Substitutions in a minibinder for a bacterial decarboxylase

The target is 2-oxo-4-hydroxy-4-carboxy-5-ureidoimidazoline decarboxylase from Pseudomonadota.

Target sequence: MSVVEALNGLPREAFVARLAAIYEHSPWVAERSFEARPFASLEALHAAMQGSMLAATADEQMALIRAHPELAGRLAAAQLTEHSRAEQAGSGLDRVSAEERARMQALNDRYREKFGFPFIVAVKGLGWSGIIERMEARLPNTREAEVATALEQIGRIARFRLEALAS

Starting minibinder: QSSLMNQAQKEEFYEEFRELLRNYKESGEDEEEFRREFRRLLEEKGILQHFSYGSFEQLFNLALLMVGNEYALEEFRRELLQ

Here is the predicted structure of the unmutated complex.
Amino acid sequence: MSVVEALNGLPREAFVARLAAIYEHSPWVAERSFEARPFASLEALHAAMQGSMLAATADEQMALIRAHPELAGRLAAAQLTEHSRAEQAGSGLDRVSAEERARMQALNDRYREKFGFPFIVAVKGLGWSGIIERMEARLPNTREAEVATALEQIGRIARFRLEALAS
Amino acid sequence: QSSLMNQAQKEEFYEEFRELLRNYKESGEDEEEFRREFRRLLEEKGILQHFSYGSFEQLFNLALLMVGNEYALEEFRRELLQ
């Protein structure tokens, strides 16, 4: 039985609990997607959840953004579990210079100071230089543009999490 | 089942880790001293053997990014204990 087939058969509470980690501290995304069952595919599930997230109020979306973990803390915690260490192996984090580390910290601080929420990026396939490049490119944007970009990145992270759940 | 530490070990690790970062910041930010202390922490918790040179360097670099960043530290704690 596929994960999608199993989810289609769960009662509401179990459905929400199974998907609670897909959108950070925001079980309402899964809760509001329950009525879109049955899902024909993982892609359909992701689209329904993303639709629920994008249809939410600005306050709910901001709470989701602010609940998202800081990159450094999330990646560090993942290094302390065996199944998550493979996901980081190609990141290039082991080759960062002290200068690059200081620059990333400064950019992260400036981003949070300017926008009032954390810098969010789906890091799959990125090295340190790629993350720094994206932070530099996004720092000049308007707050409205960065809210939209943060939500887009959260959707991409949610897709990776759903794929991991299904695997 | 994939965790390198049980819940009690994770809580002890977090408290000692936070103290190491505080000492690093307060004592002049000697990266090599922090590297030695951090390696010792992993060894004392019985998990150092799970890290290659490269994976230790990854974790070491991520640890330094959390210096003076209480938000990142709280998120690390939350992710670690979950």
């Amino acid at each position: 039985m596929s994960v999608v087939e199993a989810l289609n058969g769960l009662p509401r509470e179990a459905f929400v609990a199974r998907l609670a980690a897909i959108y950070e501290h925001s079980p309402w995304v899964a809760e509001r997607s329950f009525e879109a069952r049955p899902f024909a595919s993982l892609e359909a599930l992701h689209a329904a959840m993303q639709g629920s997230m994008l249809a939410a109020t600005a306050d709910e979306q901001m709470a989701l953004i602010r609940a998202h973990p800081e990159l450094a803390g999330r990646l560090a915690a993942a290094q302390l579990t065996e199944h998550s260490r493979a996901e980081q192996a190609g990141s290039g984090l082991d080759r960062v210079s002290a200068e690059e580390r200081a620059r990333m910290q400064a950019l992260n601080d400036r981003y949070r100071e300017k926008f009032g929420f954390p810098f969010i990026v789906a890091v799959k396939g990125l090295g340190w230089s790629g993350i720094i490049e994206r932070m530099e490119a996004r720092l000049p944007n308007t707050r409205e543009a960065e809210v939209a970009t943060a939500l887009e990145q959260i959707g991409r992270i949610a897709r990776f999490r759903l794929e991991a759940l299904a695997s | 089942q994939s965790s390198l530490m049980n819940q009690a070990q994770k809580e002890e690790f977090y408290e000692e880790f936070r103290e190491l970062l505080r000492n690093y910041k307060e004592s002049g930010e000697d990266e090599e001293e922090f590297r030695r202390e951090f390696r010792r922490l992993l060894e004392e918790k019985g998990i150092l053997q799970h890290f290659s040179y490269g994976s230790f360097e990854q974790l070491f670099n991520l640890a330094l990014l959390m210096v003076g960043n209480e938000y990142a530290l709280e998120e690390f704690r939350r992710e670690l204990l979950q």

All structures and binding effects here are predictions from modelled interfaces, not measurements.

The first step, H50W, is predicted to be damaging. Binder H50 lies in a loop without lasting target contact, so lost contacts cannot explain why the tryptophan variant has no reliable placement. The starting design is retained.

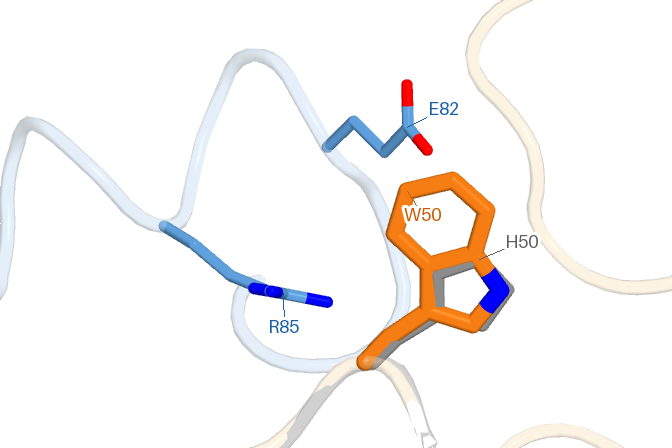
H50W, overlaid on the earlier pose, with the old side chain gray, the new one orange and target E82 and R85 blue. The close-ups each come from a single predicted structure, whose polar contacts are dashed; the text counts only contacts that most of the models share.

Combining F51Y and Q58F is computed to be highly favorable. The loop tyrosine adds a hydrogen bond to the backbone of target Q79. In helix 3, glutamine's hydrogen bond to Q79 gives way to a phenyl ring lying against target Q79, A89, G127, W128 and I131, a largely nonpolar site that plausibly suits it. Neither substitution can be credited alone, and both are carried forward.

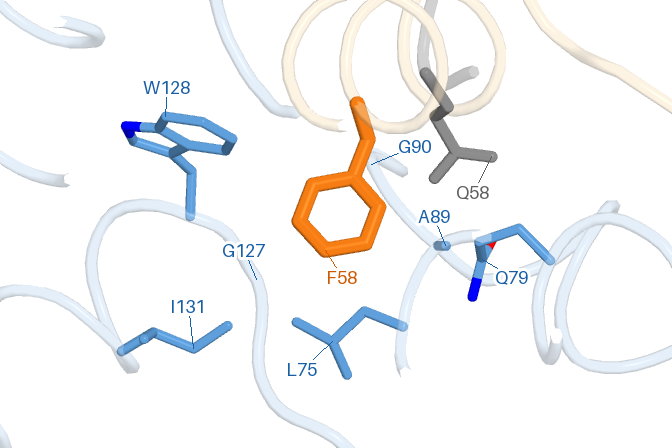
Q58F among target L75, Q79, A89, G90, G127, W128 and I131.

S2E with F58E is computed to be unfavorable relative to the best design so far. Binder E2, in the opening loop, touches target H83. E58 forms hydrogen bonds to target G90 and S91, but gives up G127, W128 and I131 and approaches the like charge of D94. The polar contacts probably fail to replace the aromatic packing, although S2E may contribute.

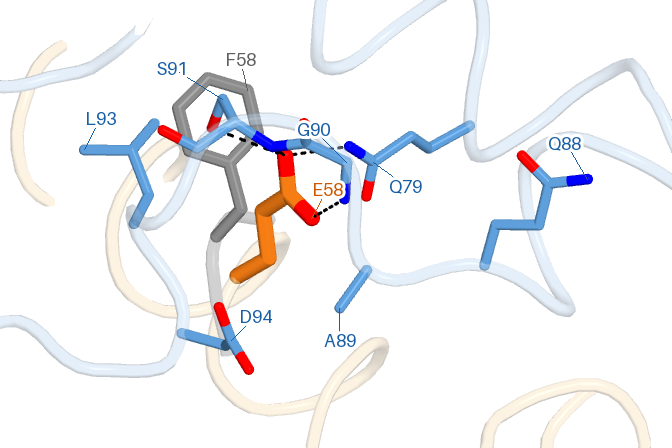
F58E with target Q79, Q88, A89, G90, S91, L93 and D94.

E32Y, in helix 2, is predicted to be severely damaging. The glutamate forms a salt bridge with target R95, whereas the neutral tyrosine finds no lasting partner. Contacts with target A86 also disappear. Pairing this arginine with an acid appears to matter.

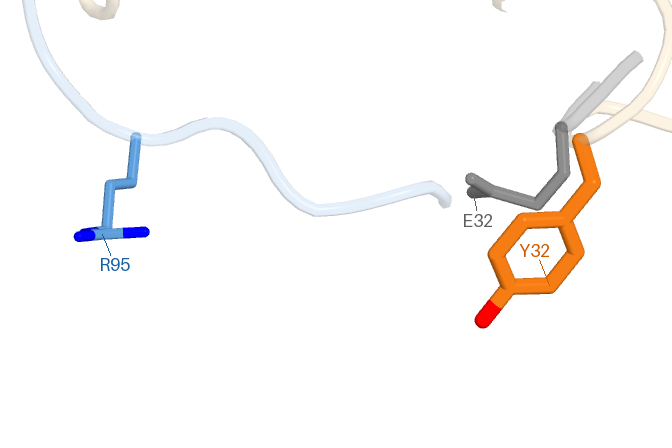
E32Y beside target R95.

The next step, L59V, is predicted to be tolerated. Valine preserves this helix 3 position's contacts with target A76 and L80 and adds Q79, suggesting that either aliphatic side chain will serve. With no clear gain, leucine stays.

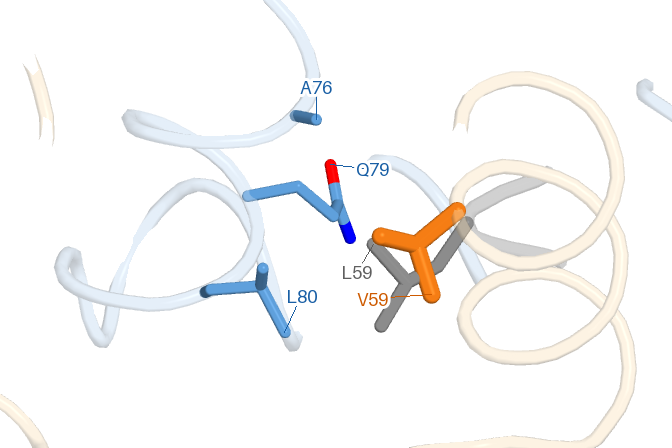
L59V with target A76, Q79 and L80.

Together, L4I and L62M are computed to be strongly unfavorable. Beforehand, binder L4 rests on target L80 and H83, while L62 in helix 3 meets target A72, L75, A76 and W128. Both replacements remain hydrophobic, so shape may be the difficulty, but the variant cannot be positioned with confidence and either could be responsible.

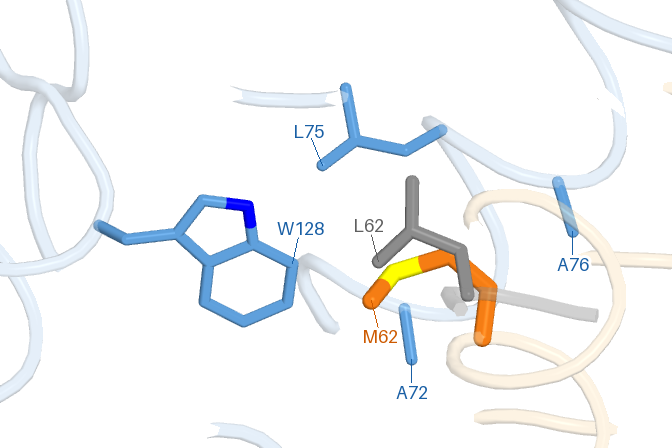
L62M with target A72, L75, A76 and W128.

L65F is predicted to be very damaging. The helix 3 leucine sits among target A72, R101, Q105 and W128. A rigid ring may be too bulky for that space, although the resulting complex is too uncertain to show this.

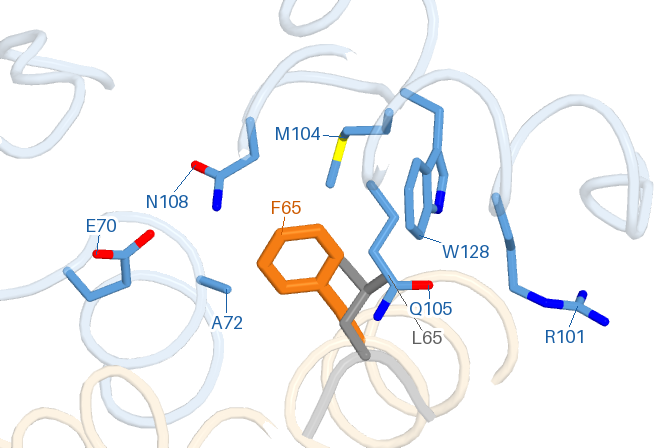
L65F among target E70, A72, R101, M104, Q105, N108 and W128.

Earlier in helix 3, G54L is computed to be markedly unfavorable. Both glycine and leucine only graze the target around G90, but the binder loses the E32 salt bridge to target R95 and the S55 hydrogen bond to the backbone of target A86. Added bulk may shift how the binder sits.

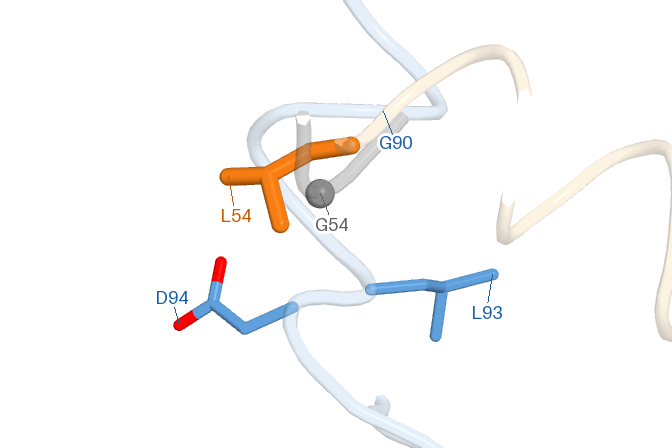
G54L near target G90, L93 and D94.

A72K, in the binder's helix 4, is predicted to be advantageous. Lysine touches target E70 as alanine does, while neighboring binder Y71 gains contact with E70 and a hydrogen bond to target R112. A positive charge plausibly suits the nearby acid, though no salt bridge appears at this step. K72 joins the best design so far.

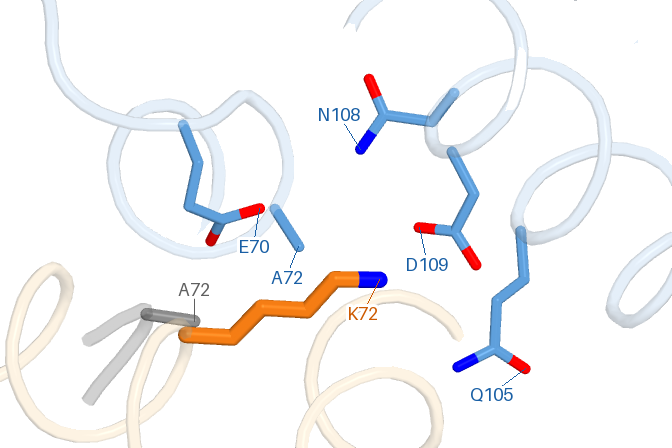
Binder A72K with target E70, A72, Q105, N108 and D109.

The pair F58P and R78K is computed to be highly unfavorable, and leaves the binding arrangement unresolved. Binder R78 in helix 4 has no persistent contact to lose at this stage. Proline removes the ring lying against target W128 and I131 and can distort helix 3, making it the likelier, though unproven, cause.

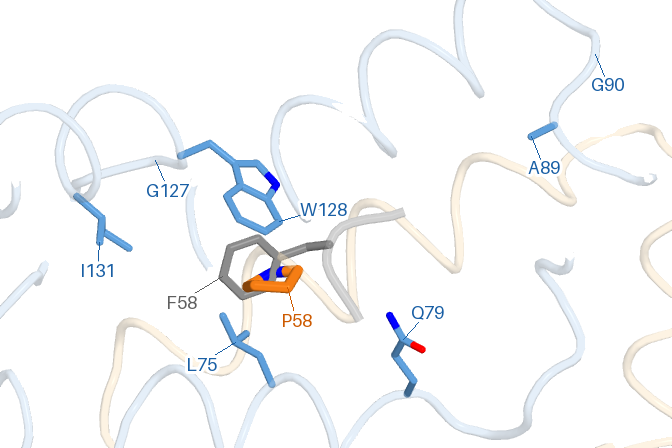
F58P with target L75, Q79, A89, G90, G127, W128 and I131.

L64S is predicted to be strongly damaging. In helix 3, leucine lies against target R101. Serine makes a hydrogen bond to it instead, and binder L65 loses its own contact with that arginine. Nonpolar packing around R101 seems worth more than the added bond.

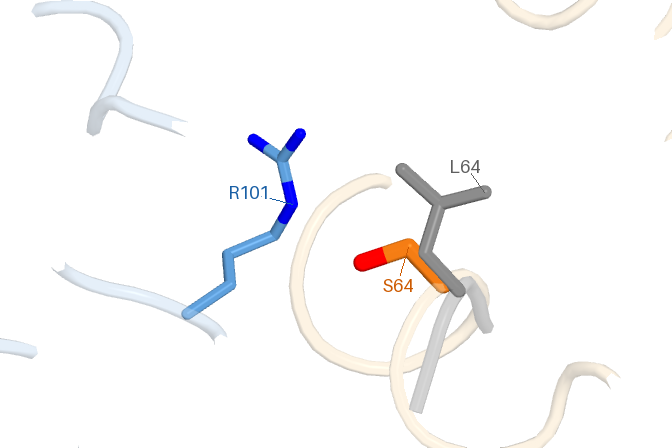
L64S beside target R101.

At the binder's C terminus, Q82S is computed to be neutral. Glutamine only brushes target H25, and serine has no regular partner. A salt bridge appears between binder K72 and target D109 without a net benefit, so Q82 is kept.

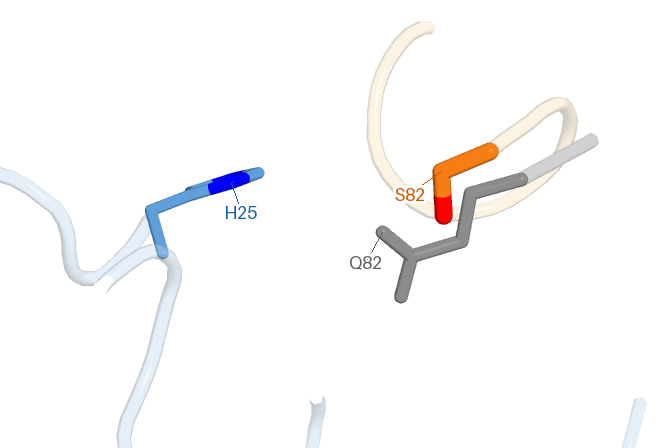
Q82S near target H25.

L4F with L65M is predicted to be damaging. The loop phenylalanine keeps target L80 and exchanges H83 for E82, while methionine retains leucine's partners and adds target M104 and Q105. However, binder M5 loses target L80, and Y71 loses its hydrogen bond to target R112. These losses may outweigh the added contacts, but cannot be assigned to one substitution.

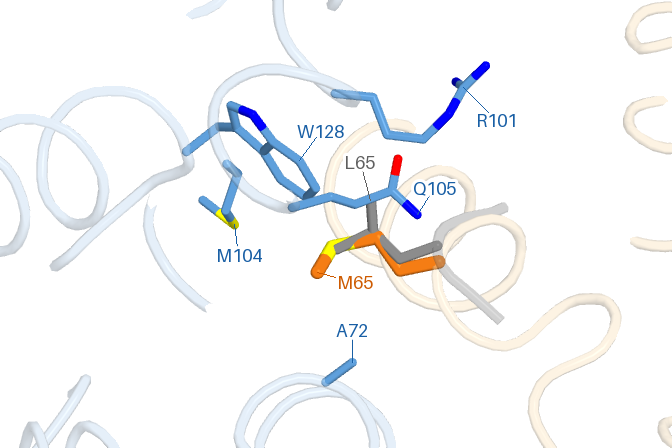
L65M among target A72, R101, M104, Q105 and W128.

N61G is predicted to be tolerated. The helix 3 asparagine contacts target V96 and W128 and forms a hydrogen bond to R101, nearly all of which glycine gives up. New contacts from binder R35 and E57 to target R95 may compensate. The best design so far keeps N61.

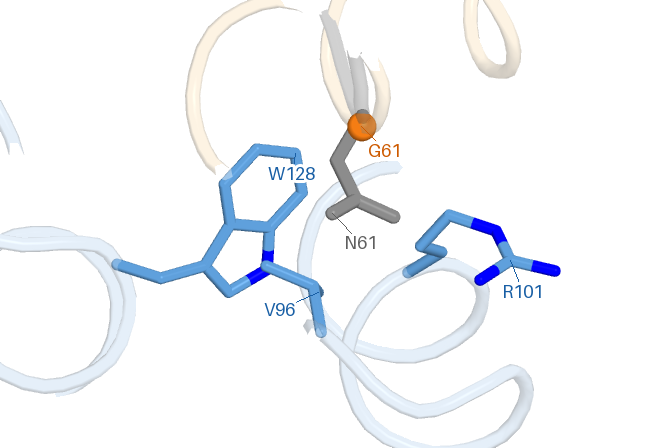
N61G with target V96, R101 and W128.

In helix 4, E79A is computed to be favorable. Alanine maintains contact with target P69 while removing a negative charge near target E24. Relief of that repulsion probably helps the binder's end settle: R78 gains a hydrogen bond to the backbone of target A67, and Q82 gains one to target H25. The substitution is carried forward.

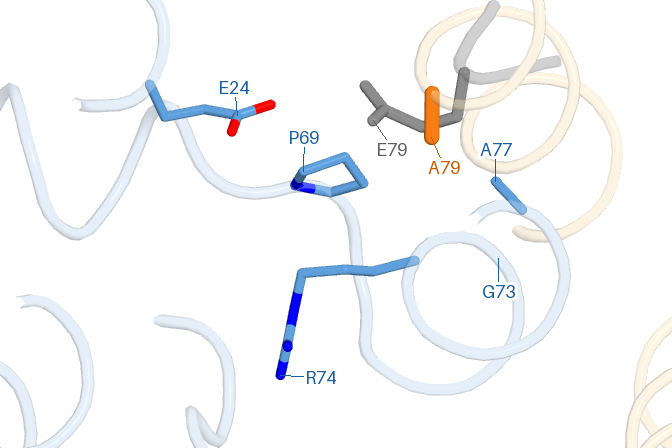
E79A with target E24, P69, G73, R74 and A77.

Introducing G54W and S55Y together is predicted to be severely damaging. These helix 3 positions previously make little contact beyond a light touch of G54 on target G90. Two large rings may crowd the interface, but no dependable model of the complex confirms it.

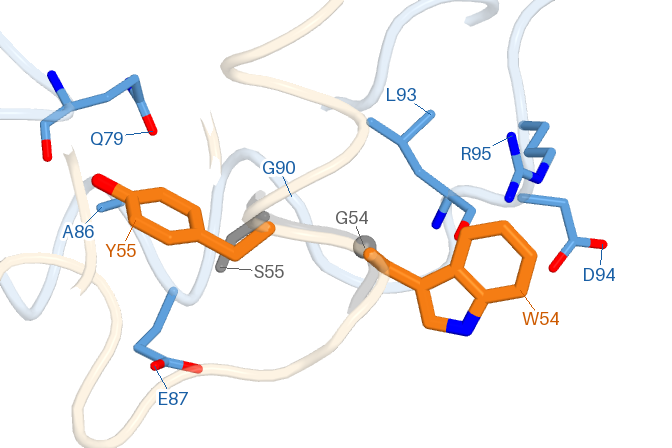
G54W and S55Y, overlaid on the earlier pose, with target Q79, A86, E87, G90, L93, D94 and R95.

E31S with R35F, both in helix 2, is computed to be unfavorable. Neither new side chain engages the target consistently. Removing binder R35 ends a like-charge approach to target R95, but losing the salt bridge from E31 to target R101 probably costs more. The two effects are not tested separately.

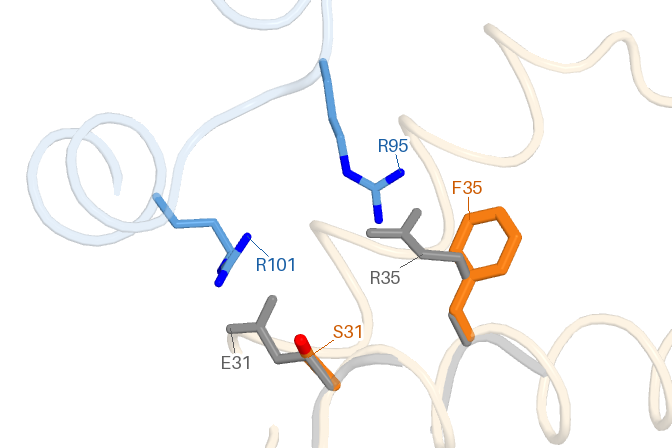
E31S and R35F with target R95 and R101.

The best design overall carries F51Y, Q58F, A72K and E79A. It is computed to be far more favorable than the start, with a confidently modelled interface.

Final sequence: QSSLMNQAQKEEFYEEFRELLRNYKESGEDEEEFRREFRRLLEEKGILQHYSYGSFEFLFNLALLMVGNEYKLEEFRRALLQ

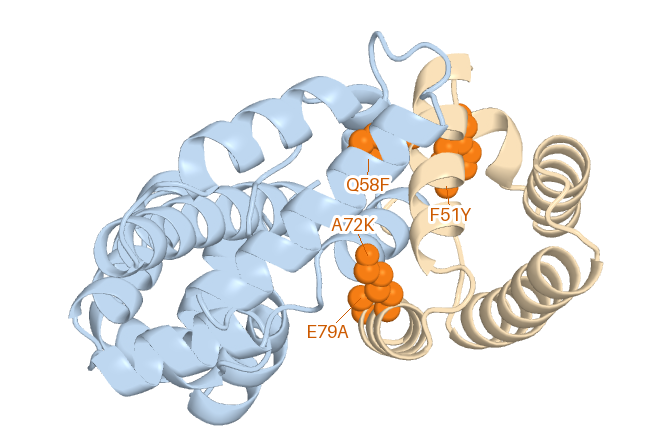
The final complex, with the target pale blue, the binder pale orange and side chains that differ from the start as orange spheres.

Against this target, the predictions favor a hydrophobic face on binder helix 3: phenylalanine at 58 and leucines at 62 and 65 around target W128, leucine at 64 against target R101, and leucine or valine at 59. Binder L4, M5, F13 and F76 gather around target L80, and tyrosine at 51 reaches the backbone of target Q79. Around this core, they favor acids at binder 31 and 32 facing target R101 and R95, lysine at 72 near target E70, and a small neutral residue at 79 near target E24. Binder positions 61 and 82 appear more permissive, at least before E79A is added.

The predictions argue against bulk at binder 54, tryptophan at 50, an acid or proline at 58, serine at 64 and an aromatic ring at 65, with less certainty where substitutions come only in pairs. In these variants, trading core nonpolar packing for new hydrogen bonds is not expected to improve binding.